Nanobody design against Bacillales arsenate reductase

Target, arsenate reductase from Bacillales: MTVTIYTQSSCSSSRKALKWLNENNITYTEKRTTSQSLTLAEFKHILSMTEDGTDEIIATNSNDFKNLDIDIDQLSIQELYNLIQQHPRMLRSPILLDEKRIQIGYNEMDIRRFIPRKVRAFELNALQKLAVE

Starting nanobody, numbered sequentially along the chain: QVQLVESGGGLVQAGGTLKLSCAASGSISSFNSMAWYRQAPGKQRELVASIFSDGGTLYADSVKGRFTISKDNAENTLYLRMNSLKPEDTAVYYCKAGRRINGRNYRYWGQGTQVTVSS

Modelled complex:
Amino acid sequence: MTVTIYTQSSCSSSRKALKWLNENNITYTEKRTTSQSLTLAEFKHILSMTEDGTDEIIATNSNDFKNLDIDIDQLSIQELYNLIQQHPRMLRSPILLDEKRIQIGYNEMDIRRFIPRKVRAFELNALQKLAVE
Amino acid sequence: QVQLVESGGGLVQAGGTLKLSCAASGSISSFNSMAWYRQAPGKQRELVASIFSDGGTLYADSVKGRFTISKDNAENTLYLRMNSLKPEDTAVYYCKAGRRINGRNYRYWGQGTQVTVSS
């Protein structure tokens, strides 16, 4: 199981997520969207993993997005993809996904879902043995 | 405060070319974005093309490859060159400019110019 993480340069949340993945020995592949553009297939895959679509992945409160002054709800998937290619910072960052789940942004509790279930069970068993003693 | 005046519309045969101009009363280098919109009778106004302060552009799928947006900062004018025109391009075309000041977006619209494409 390999986590894919989409990051941006000059993004503290991206750095925090990478640090957490390294500290927890999680195998991952990084793609920095500010230097290497998403493919259309990657963009569609990210959207397919969300519950609410574009509302989850676009940084609508950011100045980078607000400066564009564009109603993204009127755009086709292709048009939105083309816009993001020119303005990668309008995406929220980081974006983490594996085969089963997606997480957008950094959250210390939510990111733990990327720890393999087998490892979490081992850690719990170790804590329970200490508590008995 | 900012005035936008469109020109260059008219009647053209299908397959023809038109170039629209949008003259601004002030410096267009201060705008974060400028765009062309169009509205056909009985339809909602729709985006045709945008140009951003960094020079990036966005085109509606229906016009990509046929239309070209550009601007001339020295002449304070936005352009739309429309090639291979189709009857479906018939609409009133509007110029829009956007400027972001102190965290708020301000929008300016022109009065529109009619484009009619005959078959």

All structures and binding effects described here are computed predictions, not measurements.

1. Binder phenylalanine 52 to methionine and threonine 57 to glutamine, both in CDR2, send computed binding far below that of the starting design, which serves as the template. In the template, the Phe52 ring rests against target Leu68 and Leu83, and the Thr57 backbone hydrogen-bonds to target Gln86. The variant has no reliable placement on the target. Losing an aromatic ring from a hydrophobic patch may contribute, but the effects of the replacements cannot be separated.

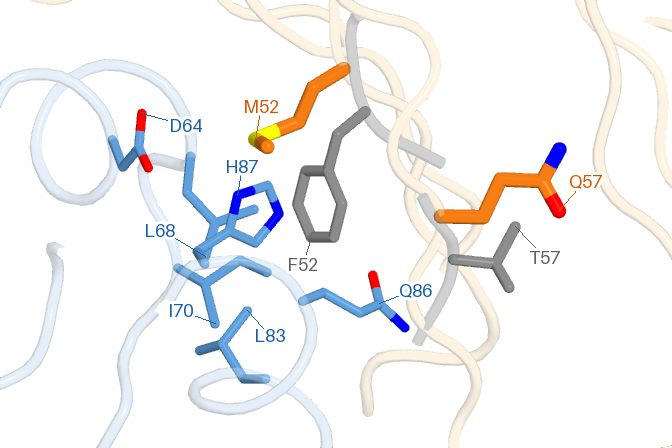
Phenylalanine 52 to methionine and threonine 57 to glutamine, with old side chains gray, new ones orange and target residues, including Leu68, Leu83 and Gln86, blue. Only one of the repeated predictions is pictured each time, with dashes for its possible hydrogen bonds; a bond that most other predictions lack is treated as absent in the text.

2. With binder aspartate 54 to glutamine, in CDR2, computed binding goes down sharply. Asp54 only grazes target His87, yet the variant cannot be positioned with confidence. The replacement removes a negative charge and lengthens the side chain, but so faint a contact does not explain so large a drop.

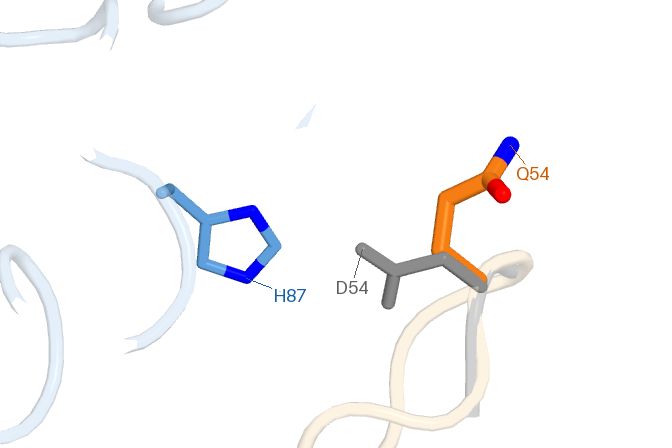
Aspartate 54 to glutamine, overlaid on the template pose beside target His87.

3. Changing binder threonine 57 to isoleucine takes computed binding up, and the variant becomes the template. The hydrogen bond to target Gln86 comes from the backbone and survives the replacement. Elsewhere, binder Asp54 gains a hydrogen bond to target His87, while binder Asn105 stops packing against target Asp69. Isoleucine keeps the beta branching of threonine without its hydroxyl, and it may act indirectly by settling the shape of CDR2.

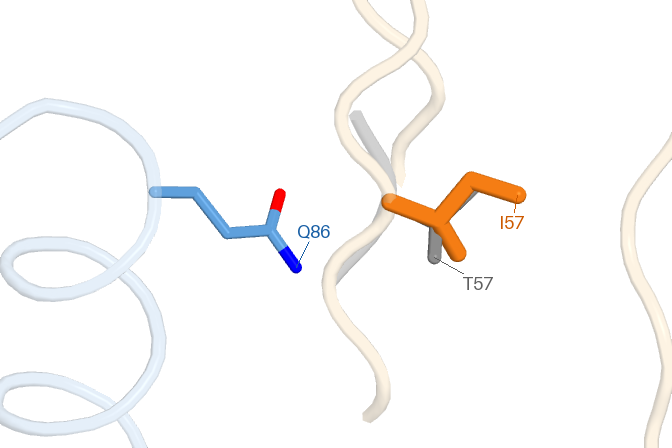
Threonine 57 to isoleucine, shown with target Gln86.

4. Binder aspartate 54 to glutamine, now alongside Ile57, brings computed binding down a long way. In this template Asp54 hydrogen-bonds to target His87, whereas the variant yields no dependable complex. Glutamine can also form hydrogen bonds, so the result suggests that the shorter reach or the charge of aspartate matters here.

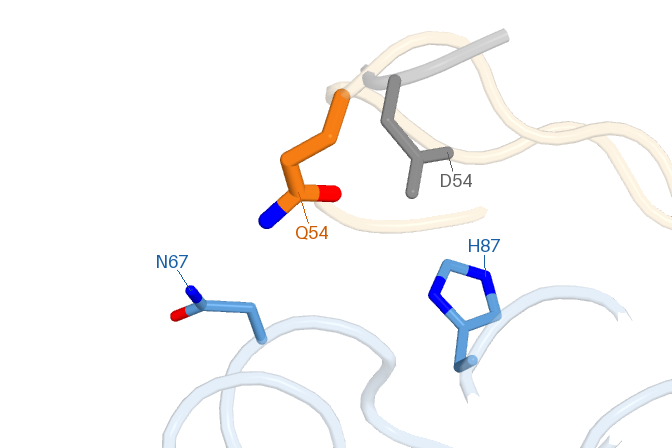
Aspartate 54 to glutamine, shown with target Asn67 and His87.

5. Binder arginine 100 to asparagine, in CDR3, leaves computed binding about level, and the template keeps arginine. Arg100 hydrogen-bonds to target Asn63 and Asn67 and lies against Lys66 and Asn67, bringing its positive charge close to that of Lys66. Asn100 retains only the bonding and packing with Asn67. Binder Asn32 and Phe52 also gain packing against target Asn67 and Ile70, respectively. These gains and the relief of charge repulsion may offset the lost contacts.

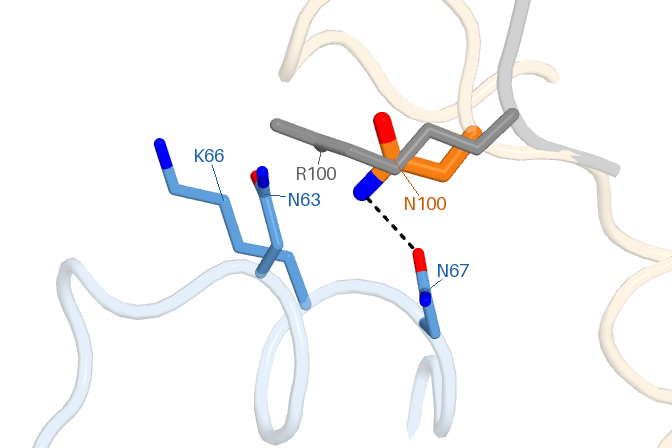
Arginine 100 to asparagine, near target Asn63, Lys66 and Asn67.

6. This variant combines binder aspartate 54 to serine with glycine 56 to histidine, and computed binding falls steeply. The nanobody sits differently on the target. Ser54 lacks the hydrogen bond to target His87 and merely brushes Leu68, Asp69 and Ile70. Where Gly56 hardly reached target Gln86, His56 hydrogen-bonds to it and leans on Leu68 and Ile70. The new contacts apparently do not make up for leaving the original arrangement, though neither replacement can be singled out as the cause.

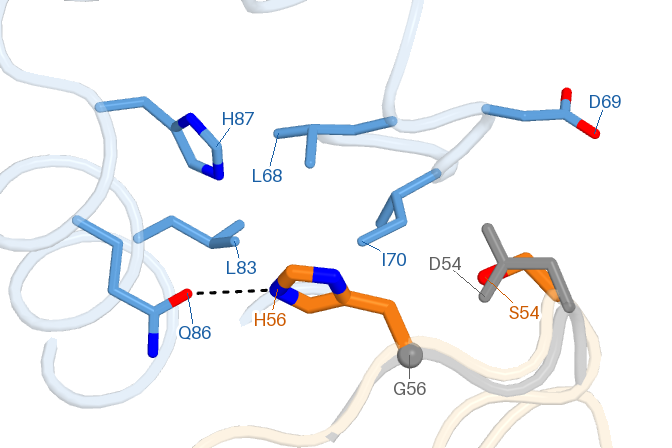
Aspartate 54 to serine and glycine 56 to histidine, with the template laid onto the variant's pose near target Leu68, Ile70, Gln86 and His87.

7. For binder asparagine 105 to valine, in CDR3, computed binding goes down. Asn105 hydrogen-bonds to the backbone of target Lys66, which a valine side chain cannot do, and Val105 makes only glancing contact with Lys66 and Asp69. In this template, the replacement seems to give up a polar interaction without gaining useful packing in return. Asn105 stays.

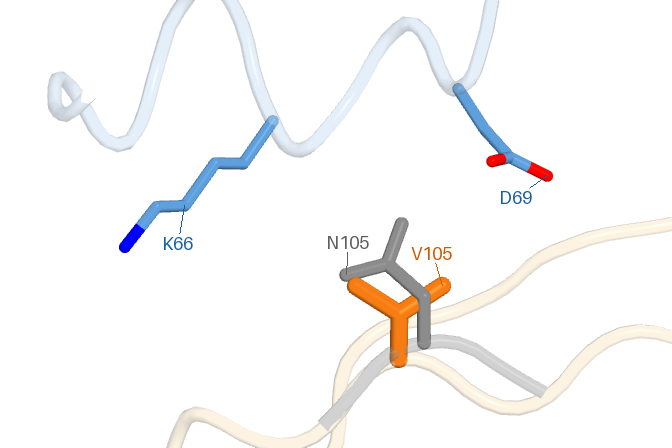
Asparagine 105 to valine, beside target Lys66 and Asp69.

8. Binder glycine 98 to alanine, also in CDR3, moves computed binding up. Gly98 scarcely meets target Asp69, but alanine, with its added methyl group, packs against it. Binder Asn32 also comes to rest on target Asn67. The methyl probably fills a small gap, and alanine may make the loop less flexible as well. The template now carries Ile57 and Ala98.

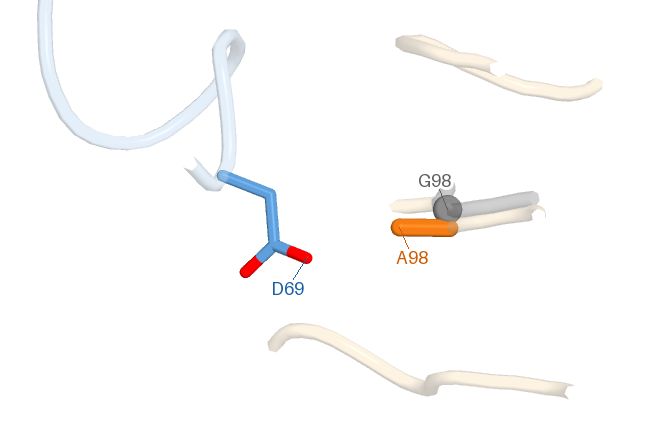
Glycine 98 to alanine, next to target Asp69.

9. On the template with Ile57 and Ala98, binder aspartate 54 to glutamine again drives computed binding far down. Asp54 still hydrogen-bonds to target His87 in the template, and the variant's placement is too uncertain to interpret. The change in CDR3 evidently does not make this CDR2 position more tolerant of glutamine.

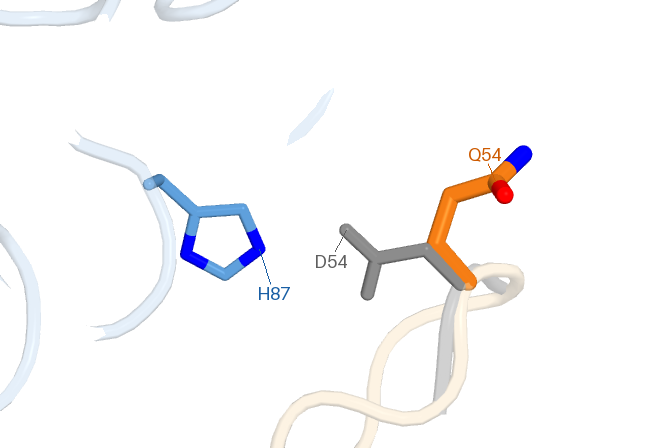
Aspartate 54 to glutamine, superimposed on the template pose with target His87.

10. Binder leucine 58 to serine, in CDR2, is paired with asparagine 105 to leucine, and computed binding drops heavily. In the template, Leu58 nestles against target Leu75, Glu79 and Leu83, while Asn105 hydrogen-bonds to target Asp69 and the Lys66 backbone. No trustworthy pose emerges for the variant. Small, polar serine would cover the target leucines poorly, and leucine at 105 cannot make side-chain hydrogen bonds, so either replacement or both could be responsible.

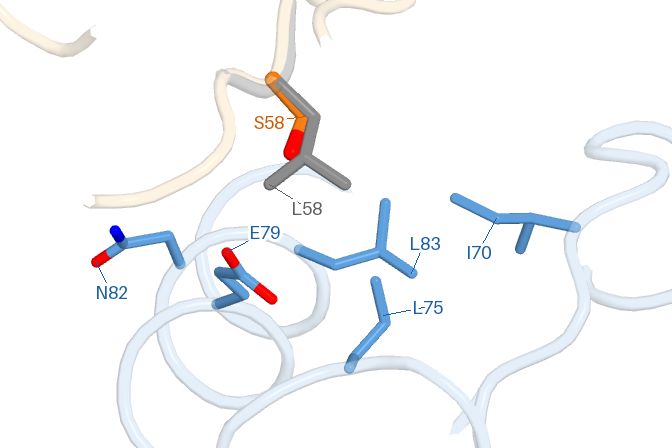
Leucine 58 to serine, overlaid on the template pose near target Leu75, Glu79 and Leu83.

11. With binder asparagine 32 to serine, in CDR1, and phenylalanine 52 to methionine, computed binding goes down by a wide margin. Ser32 keeps the packing against target Asn67 and adds a hydrogen bond to its backbone. Phe52 here contacts target Leu68, Leu83 and His87, but Met52 lets go of Leu83. Hydrogen bonds from binder Asp54 to target His87 and from binder Arg100 to target Asn63 also disappear. Poorer coverage of the hydrophobic patch is a plausible cause, although Met52 is never tested alone.

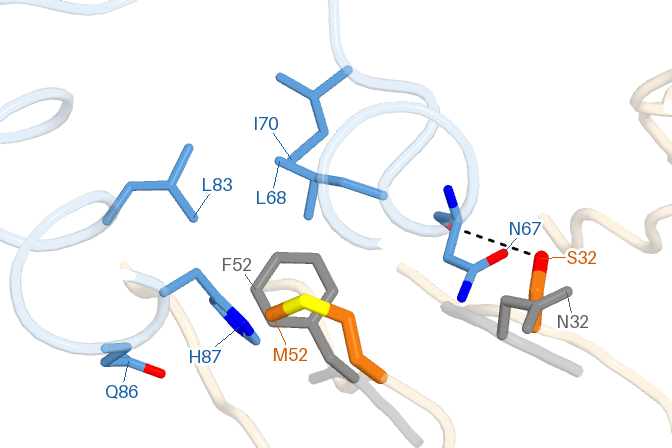
Asparagine 32 to serine and phenylalanine 52 to methionine, among target Asn67, Leu68, Leu83 and His87.

12. Taking binder isoleucine 57 to alanine pushes computed binding sharply down. The backbone hydrogen bond to target Gln86 persists, but binder Asp54 loses its bond to target His87, and binder Leu58 no longer lies against target Glu79. As in variant 3, the contacts that change belong to other residues. This supports the idea that a branched side chain at 57 holds its CDR2 neighbours in position.

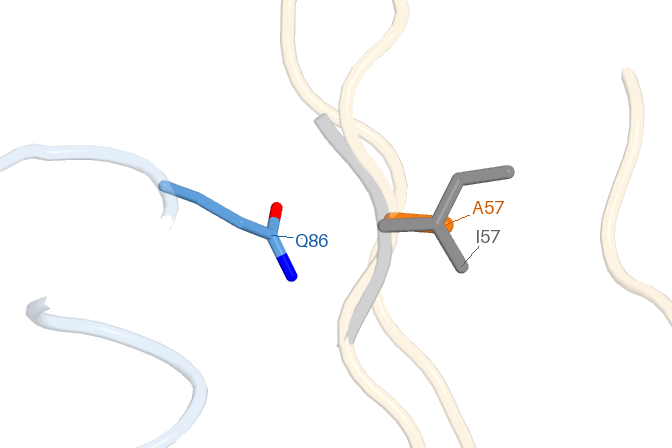
Isoleucine 57 to alanine, shown with target Gln86.

13. Binder arginine 100 to glutamine takes computed binding down. In this template, Arg100 hydrogen-bonds to target Asn63 and runs along Lys66 and Asn67, whereas Gln100 only skims these residues. Binder Asn105 also loses its hydrogen bond to target Asp69. Removing the positive charge near Lys66 thus appears insufficient by itself. Asparagine in variant 5 removes it too, but stays engaged with Asn67.

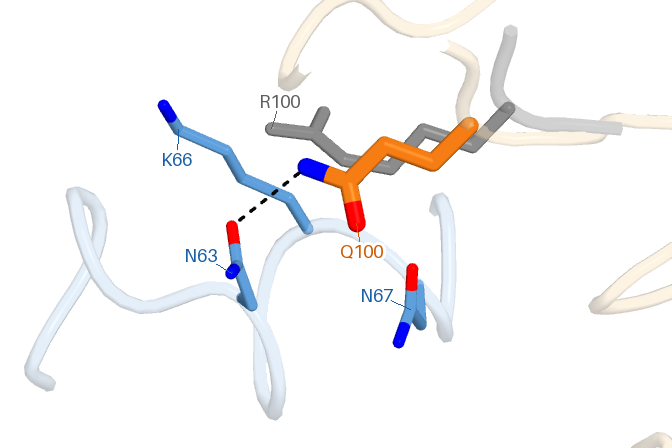
Arginine 100 to glutamine, near target Asn63, Lys66 and Asn67.

14. Binder serine 33 to tyrosine, in CDR1, comes with isoleucine 57 to phenylalanine, and computed binding goes down greatly. In the template, Ser33 hydrogen-bonds to the backbone of target Leu68, and the Ile57 backbone bonds to target Gln86. The variant finds no convincing position on the target. Tyrosine may be too bulky so close to the target backbone, and phenylalanine lacks beta branching, but the share of each replacement is unknown.

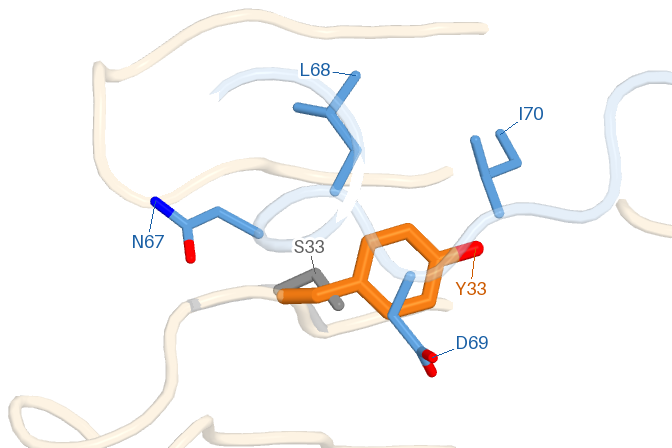
Serine 33 to tyrosine, laid onto the template pose beside target Asn67, Leu68, Asp69 and Ile70.

15. After binder phenylalanine 52 to tryptophan, computed binding is essentially unchanged. The larger ring keeps contact with target Leu68, Leu83 and His87, reaches Ile70 and hydrogen-bonds to the Leu68 backbone. Binder Leu58 gains packing against target Asn82, while binder Asn32 loses its packing against target Asn67. The patch seems to have room for a bigger aromatic group, but the added contacts bring no clear benefit, and the template keeps Phe52.

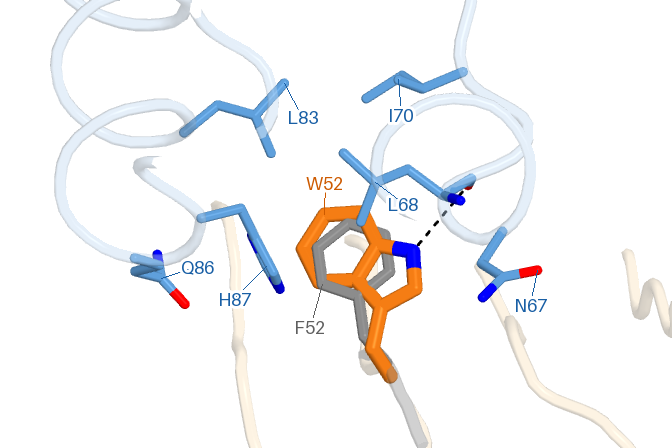
Phenylalanine 52 to tryptophan, among target Leu68, Ile70, Leu83 and His87.

16. Binder arginine 100 to asparagine and asparagine 105 to valine together bring computed binding up, and both enter the template. Asn100 keeps a hydrogen bond to target Asn63 and the packing against Asn67, adds a bond to Asn67, and puts no positive charge beside Lys66. Val105 trades hydrogen bonds with target Asp69 and the Lys66 backbone for packing against those residues. The backbone of binder Gly103 now bonds to target Lys66, and binder Phe52 reaches target Ile70. Alone, these replacements were neutral (variant 5) and unfavorable (variant 7), so together they may let CDR3 settle differently. Those variants lacked Ala98, however, which may also contribute.

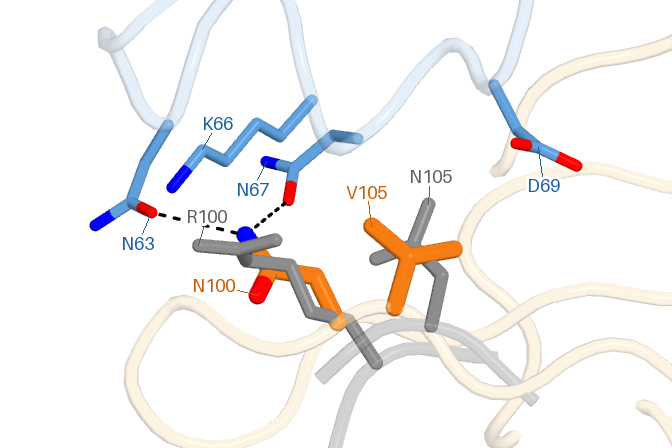
Arginine 100 to asparagine and asparagine 105 to valine, with target Asn63, Lys66, Asn67 and Asp69.

Variant 16 is the best design overall, with computed binding far above that of the starting nanobody and a confidently predicted interface. It carries threonine 57 to isoleucine, glycine 98 to alanine, arginine 100 to asparagine and asparagine 105 to valine.

Final nanobody: QVQLVESGGGLVQAGGTLKLSCAASGSISSFNSMAWYRQAPGKQRELVASIFSDGGILYADSVKGRFTISKDNAENTLYLRMNSLKPEDTAVYYCKAARNINGRVYRYWGQGTQVTVSS

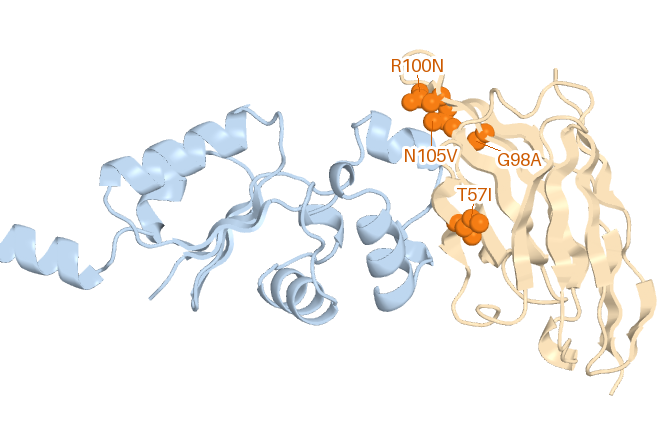
The whole final complex, with the target pale blue, the binder pale orange and side chains that differ from the start as orange spheres.

The predictions favor a binder whose CDR2 covers the hydrophobic surface formed by target Leu68, Ile70, Leu75 and Leu83. An aromatic ring at binder position 52 and leucine at 58 provide that cover, with aspartate at 54 bonding to target His87 and isoleucine at 57 apparently supporting the loop. In CDR3, they favor alanine at 98 against target Asp69, and a short, neutral asparagine at 100 facing target Asn63 and Asn67, combined with valine at 105. Binder Lys96 and Arg107 form salt bridges with target Asp69, and framework Asp61 hydrogen-bonds to target Ser76 and, through the backbone, Glu79, although no variant tests these binder positions. In CDR1, the small polar Asn32 and Ser33 meet target Asn67 and the Leu68 backbone.

The predictions disfavor glutamine at binder position 54 or 100, alanine at 57, and valine at 105 without the accompanying CDR3 replacements. Methionine at 52, serine at 32, 54 or 58, tyrosine at 33, histidine at 56, glutamine or phenylalanine at 57 and leucine at 105 appear only in unfavorable pairs, so the case against each is less certain.